The target is an NRPS peptidyl-carrier protein from Actinomycetes, or possibly one domain of it.

Target sequence: MTDQSRADRTTVVAVVEEIWRDVLDVPSGYEDATFIELNGQSITAVLIVNRIEEELGVVVDIGELFEDPRLDQFIEHVARLSRESLADR

Starting nanobody, numbered sequentially along the chain: EVQLVESGGGTVQPGGSLRLSCEVSGTLIYISSMGWDRQAPGKQRELVATIDRAGRTDYADSVKGRFAISRDKDKNTVYLEMNNLKPEDTAVYYCDVEYWDLDLMEKVHSWGQGTQVTVSS

This is the structural model for those sequences.
Amino acid sequence: MTDQSRADRTTVVAVVEEIWRDVLDVPSGYEDATFIELNGQSITAVLIVNRIEEELGVVVDIGELFEDPRLDQFIEHVARLSRESLADR
Amino acid sequence: EVQLVESGGGTVQPGGSLRLSCEVSGTLIYISSMGWDRQAPGKQRELVATIDRAGRTDYADSVKGRFAISRDKDKNTVYLEMNNLKPEDTAVYYCDVEYWDLDLMEKVHSWGQGTQVTVSS
Repeated sequence: MTDQSRADRTTVVAVVEEIWRDVLDVPSGYEDATFIELNGQSITAVLIVNRIEEELGVVVDIGELFEDPRLDQFIEHVARLSRESLADR
Repeated sequence: EVQLVESGGGTVQPGGSLRLSCEVSGTLIYISSMGWDRQAPGKQRELVATIDRAGRTDYADSVKGRFAISRDKDKNTVYLEMNNLKPEDTAVYYCDVEYWDLDLMEKVHSWGQGTQVTVSS
């Protein structure tokens, strides 16, 4: 079984949430905050997308973070991209 | 802002090969896609090939099967391998980059100064 077959939605959710919380230093009680509300900036956006690429093999357009998503919205985008990448194989 | 340094142009006989390269540098940039345009005398500039961060490529019909684009992410360098060159490939070739300016949070499109490719007997 390849690492790509392990990139289901459950894995995507867990990895993206870990990256988001780590890079943005998310305080307790801020689970529904948006990227900008968490003081997201260009450098943190780069860190997030680079780690996602490294850990999940998913290439995310950095502009998705500049649209100021909540974590749940951003996870949905990454999961959709992950499915599209596997389908193109 | 970015700097684009193109190289690899020249004169070659029909059927010959050339390899173009373009090194992209700059501070606070995030490159989305890289590619090559060309413009022959008296003609409009046309897209030749592109490659995005995922490695997805697209080619003009006139060069499919003869040209190959690739990139080196470590160096922010894009290459165009041109094989089986024909006189109609004679043009100025421009490096073409699309990137995010991280300071301005804006998507920007920039072109190089161009490198001449001449295919003549």

All structures and outcomes described here are model predictions, and none was measured in an experiment.

The first variant combined Y30R in CDR1 with R53P and A54M in CDR2, and it ranked worse than the starting design. Originally, the binder's Y30 had rested on the target's hydrophobic V46, V49 and I62, its R53 had formed a salt bridge with target E53, and its A54 had touched target V59. The model could not place the variant reliably. Putting a charge on a hydrophobic patch and removing a salt bridge were both plausible causes.

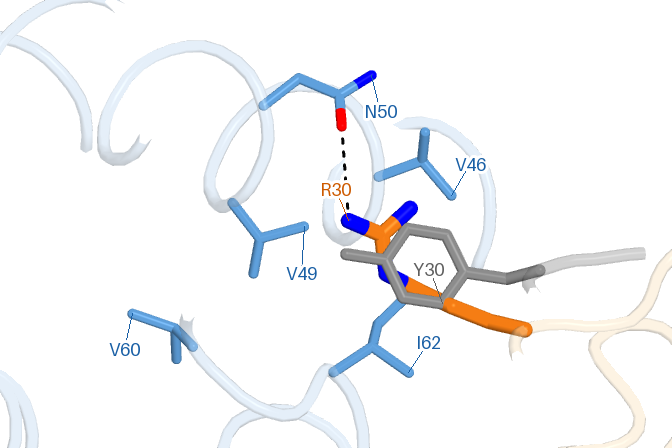
Y30R near target V46, V49, N50 and I62, with the old side chain in gray, the new one in orange and target residues in blue. Here and below, any dashes link polar atoms that lie close in one sampled model; the text counts only contacts that most of the models share.

Y30I, together with M105F in CDR3, was expected to give a weaker binder. Both edits offered hydrophobic side chains to hydrophobic partners: target V46, V49 and I62 for position 30, and target F66 for position 105. Yet no dependable pose emerged, which suggested that shape or polar groups also mattered at one or both sites.

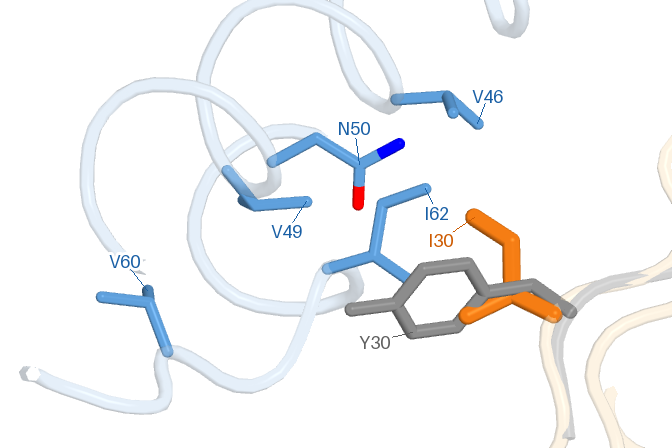
Y30I, overlaid on the earlier design's pose, near target V46, V49 and I62.

S32L, alone in CDR1, made the nanobody less likely to bind, by the model. The serine had no lasting contact with the target, and the variant's placement was uncertain, so the contacts did not explain the result.

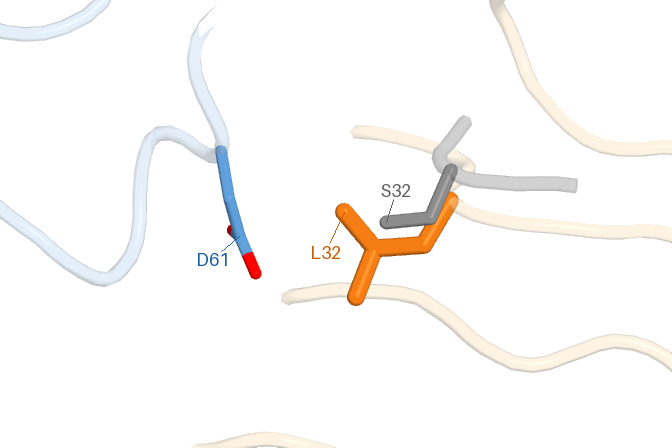
S32L shown with target D61.

The pair A54L and M105Q ranked better. Where alanine had reached only target V59, the longer leucine lay against both G57 and V59 in the same target loop. Glutamine kept methionine's contact with target F66, and its amide allowed a new hydrogen bond to target S42. Either gain could have been responsible, and both edits entered the working design.

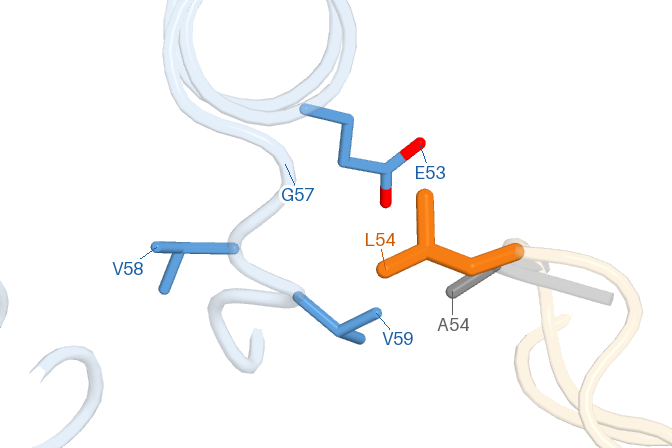
A54L near target G57, V58 and V59, with the old binder overlaid on the new pose.

Y30E, R53N and R56Y together were expected to hurt badly. In the working design, the binder's Y30 now supplemented its packing with hydrogen bonds to target N50 and E53, while its R53 bonded to N50 and both lay against and paired with E53. Binder R56 only grazed target V59. The variant had no trustworthy pose, perhaps because it removed a positive charge beside target E53 and introduced a negative one.

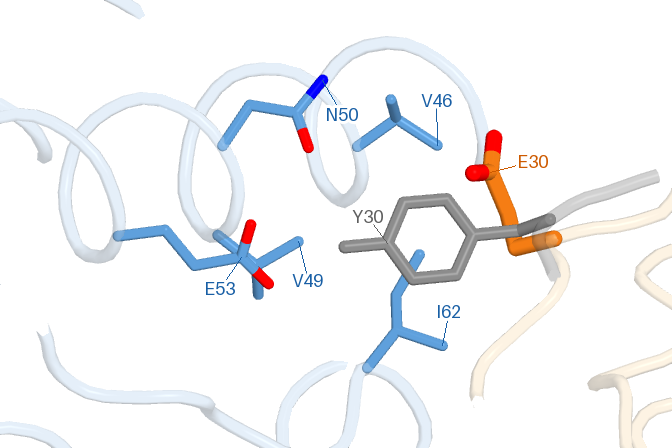
Y30E, overlaid on the earlier design's pose, near target V46, V49, N50, E53 and I62.

With Q105L alone, the nanobody ranked worse. Leucine still touched target F66 but had no polar group to bond with target S42. This suggested that the glutamine's hydrogen bond was worth more than extra hydrophobicity here.

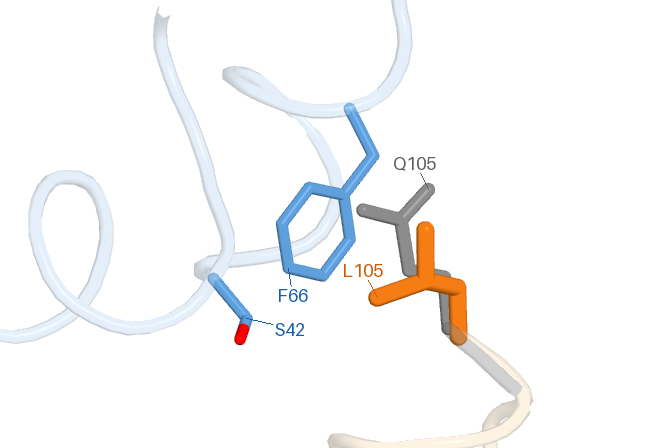
Q105L beside target S42 and F66.

W100F in CDR3 was expected to weaken binding. Tryptophan had covered target D61, I62, G63 and F66 and had formed a hydrogen bond to D61. Phenylalanine, smaller and without a ring NH, kept the last three contacts but lost D61. The bond from binder Q105 to target S42 also vanished, so the tryptophan may have helped to position the rest of its loop.

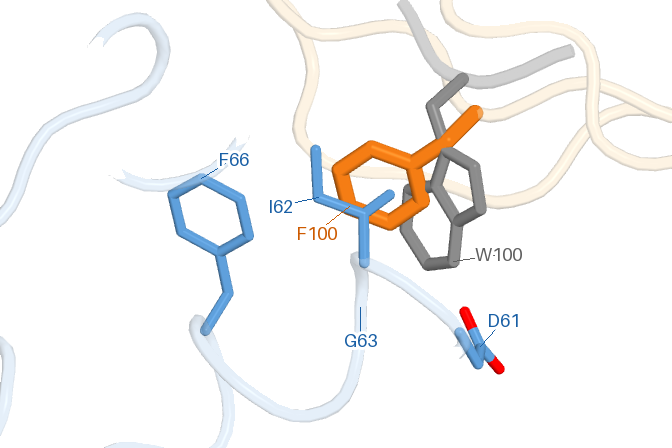
W100F against target D61, I62, G63 and F66.

A variant carrying Y30V and R56N was far less likely to bind, by the model, and could not be docked with confidence. Valine lacked the tyrosine's reach across target V46, V49 and I62, as well as its hydroxyl for N50 and E53. Since binder R56 had made so little contact, position 30 was the likelier cause, though it was not tested alone.

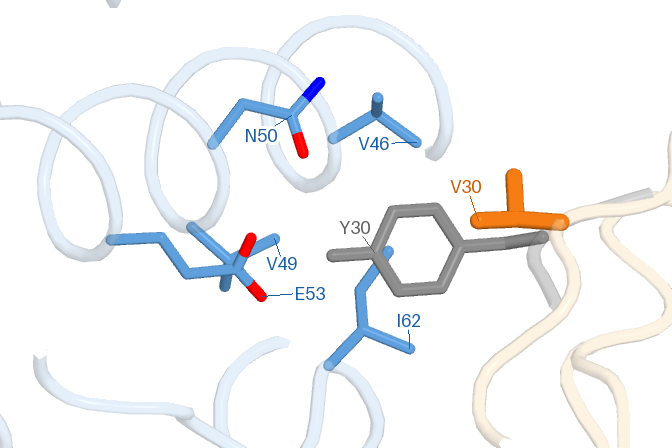
Y30V, overlaid on the earlier design's pose, near target V46, V49, N50, E53 and I62.

Combining T57I in CDR2 with Q105M and V108L in CDR3 gave a worse ranking. Binder positions 57 and 108 had no steady hold on the target before or after. The restored methionine touched target F66 but gave up the bond to S42, echoing Q105L, although the other two edits could have contributed.

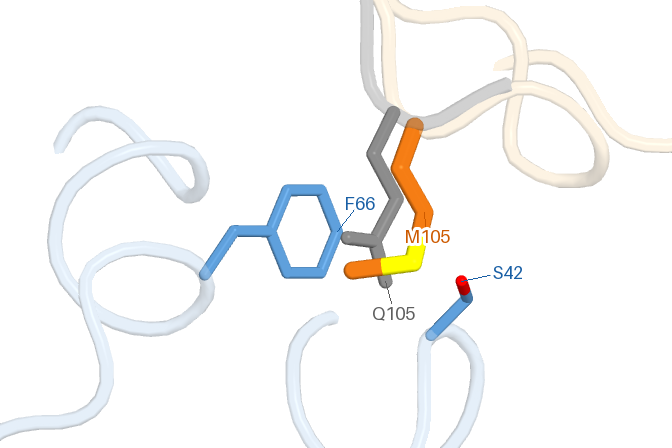
Q105M beside target S42 and F66.

D58S in CDR2 left the ranking about the same. Neither side chain made a persistent contact with the target, which fitted a position that contributed little to the interface. The working design kept its aspartate.

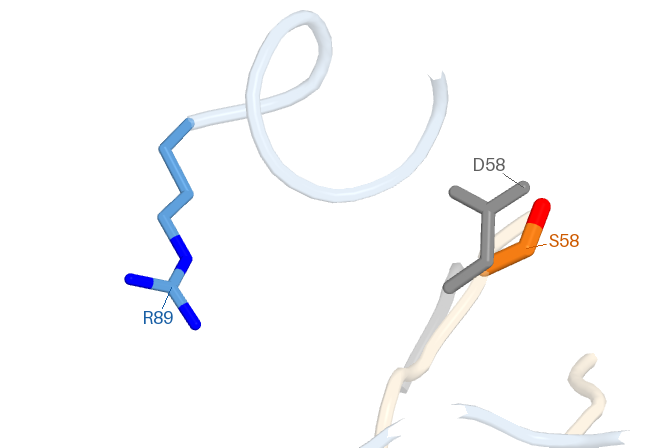
D58S shown with target R89.

On its own, R53Y was expected to make a much weaker binder. The arginine had bonded to target N50 and formed a salt bridge with target E53, both on a helix. A neutral, rigid tyrosine could not supply that charge pairing, and the model found no convincing pose. With no other edit present, this was direct evidence that the arginine mattered to the prediction.

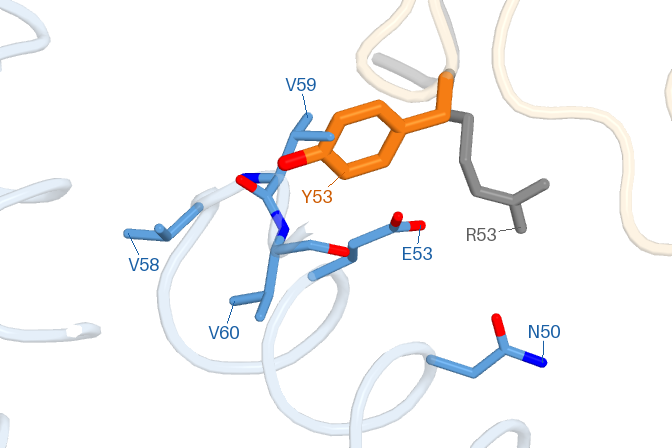
R53Y, overlaid on the earlier design's pose, near target N50, E53 and V59.

Y30E, R56L and the CDR3 edit L102H ranked far worse as a group. Binder L102 had sat against target S42 and V46, with a backbone hydrogen bond to S42, while R56 had been marginal. Both Y30E and L102H put polar side chains beside target V46, which may explain why the pose became uncertain.

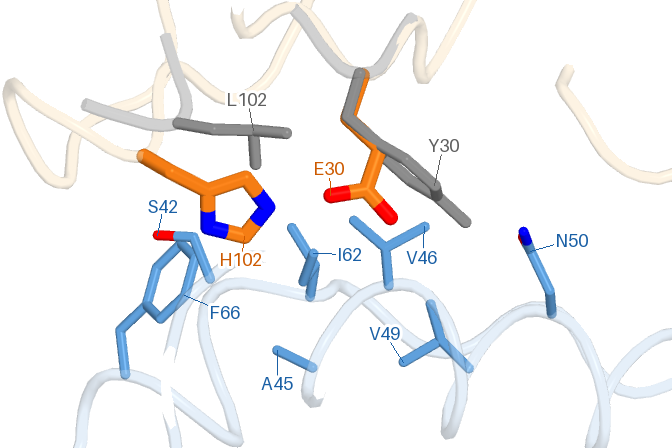
Y30E and L102H, overlaid on the earlier design's pose, near target S42, V46, V49, I62 and F66.

The single edit L102I left the nanobody much less likely to bind, by the model, and without a reliable pose. Isoleucine has the same size as leucine and is similarly hydrophobic, but it branches closer to the backbone. That difference may have spoiled the fit against target S42 and V46, or disturbed the backbone hydrogen bond to S42.

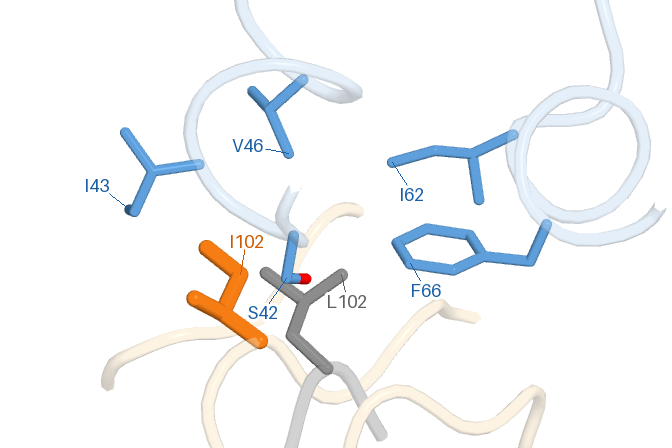
L102I near target S42, I43, V46, I62 and F66.

Pairing R53L with L102I was expected to hurt severely, and the binder's position was unresolved. Leucine at 53 could not replace the arginine's polar bonds to target N50 and E53. However, L102I had already caused a large drop alone, so little could be learned about R53L.

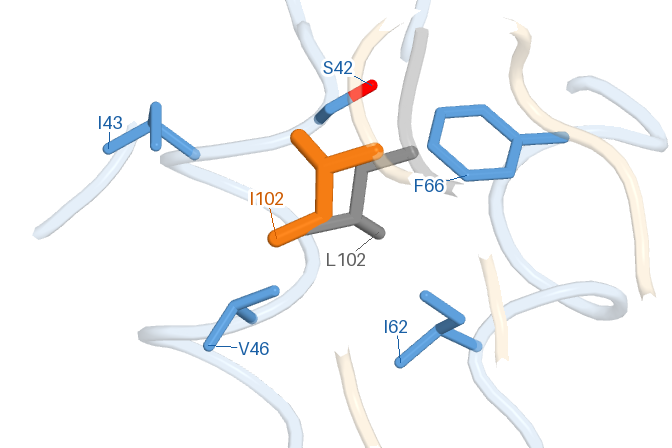
L102I near target S42, I43, V46, I62 and F66.

L54H with Q105R ranked far worse. Histidine kept the contact with target V59 but lost G57, while arginine preserved both the bond to target S42 and the contact with F66. The unedited binder R53 lost its hydrogen bond to target N50 and its packing against E53. The damage may therefore have centered on CDR2, and a bond to S42 was evidently not enough to offset it.

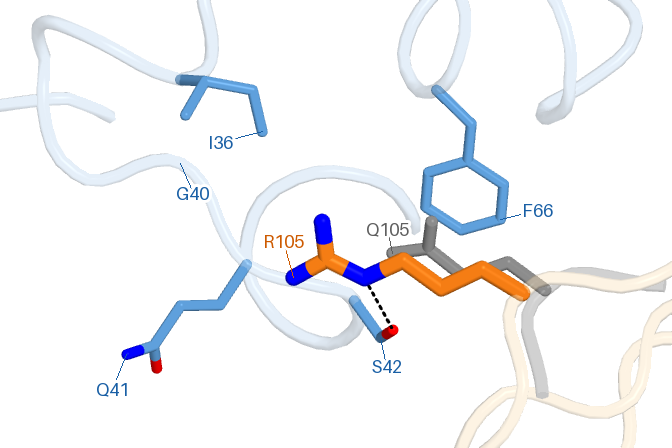
Q105R near target Q41, S42 and F66.

L28Y in CDR1 was expected to help. Leucine had made no consistent contact, whereas the longer tyrosine reached target I43. An aromatic ring against that hydrophobic side chain plausibly extended the interface, and the edit joined the working design.

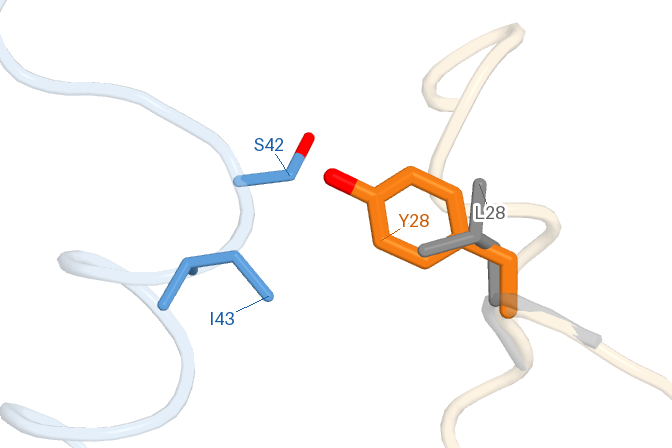
L28Y beside target S42 and I43.

Together, R53K, L54I and Q105L were expected to produce a far weaker binder, and the model settled on no clear pose. Lysine kept the charge but lacked the arginine's branched tip, which may have been needed to engage target N50 and E53 together. Isoleucine changed the shape facing target G57 and V59, and Q105L had already ranked worse alone. The blame could not be divided among them.

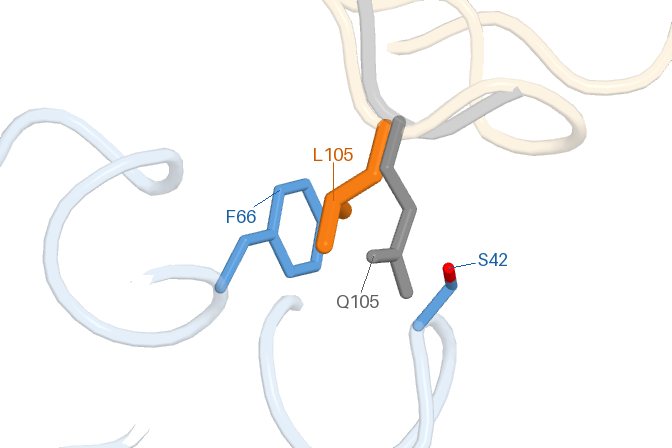
Q105L, overlaid on the earlier design's pose, beside target S42 and F66.

With Y30W, R56K and the CDR3 edit L104T, the nanobody was more likely to bind, by the model. Tryptophan kept the tyrosine's contacts with target V46, V49 and I62 and its hydrogen bond to N50, losing the bond to E53 but reaching D61. Binder R56 had only brushed target G57, V59 and S85, whereas lysine formed a salt bridge with target D88. Position 104 had no stable contact either way. Binder L54 also gained packing on target V58, and W100 on target D61. No single edit could be credited, and all three were carried forward.

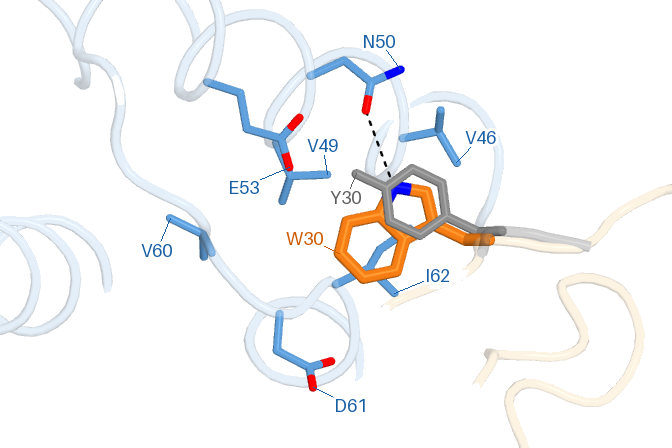
Y30W among target V46, V49, N50, E53, D61 and I62.

That variant was the best overall, carrying L28Y, Y30W, A54L, R56K, L104T and M105Q. It ranked far better than the start, with moderate confidence in its predicted interface.

Final sequence: EVQLVESGGGTVQPGGSLRLSCEVSGTYIWISSMGWDRQAPGKQRELVATIDRLGKTDYADSVKGRFAISRDKDKNTVYLEMNNLKPEDTAVYYCDVEYWDLDTQEKVHSWGQGTQVTVSS

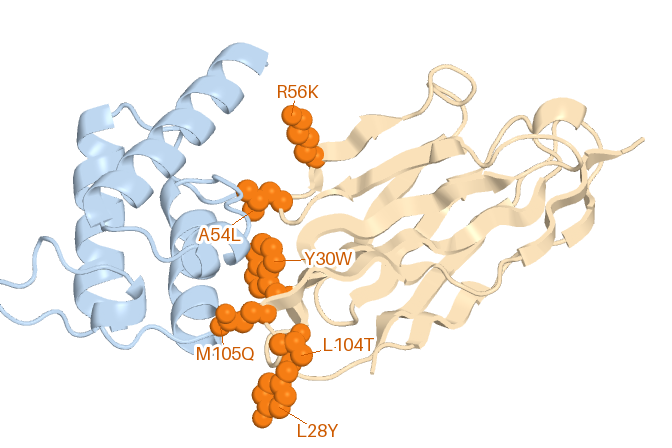
The final complex, with the target in pale blue, the binder in pale orange and the side chains that differ from the start as orange spheres.

For this target, the predictions favored large aromatics able to donate hydrogen bonds at two binder positions: tryptophan or tyrosine at 30, over target V46, V49 and I62 and bonded to N50, and tryptophan at 100, spanning target D61 to G63 and F66. They favored arginine at 53 for target N50 and E53, leucine at 102 against target S42 and V46, and glutamine at 105 between target S42 and F66. Around this core, the best design had leucine at 54 along the target's G57 to V59 loop, and lysines at 56 and 107 paired with target D88 and D61, though none of these was tested alone. Tyrosine at 28 was also favored, but its contact with target I43 was not among those in the final interface.

The predictions argued against replacing binder R53 or L102, even conservatively, shrinking W100, removing the polar group at 105, or putting leucine at 32. Smaller or charged side chains at 30 also ranked worse every time, although always alongside other edits.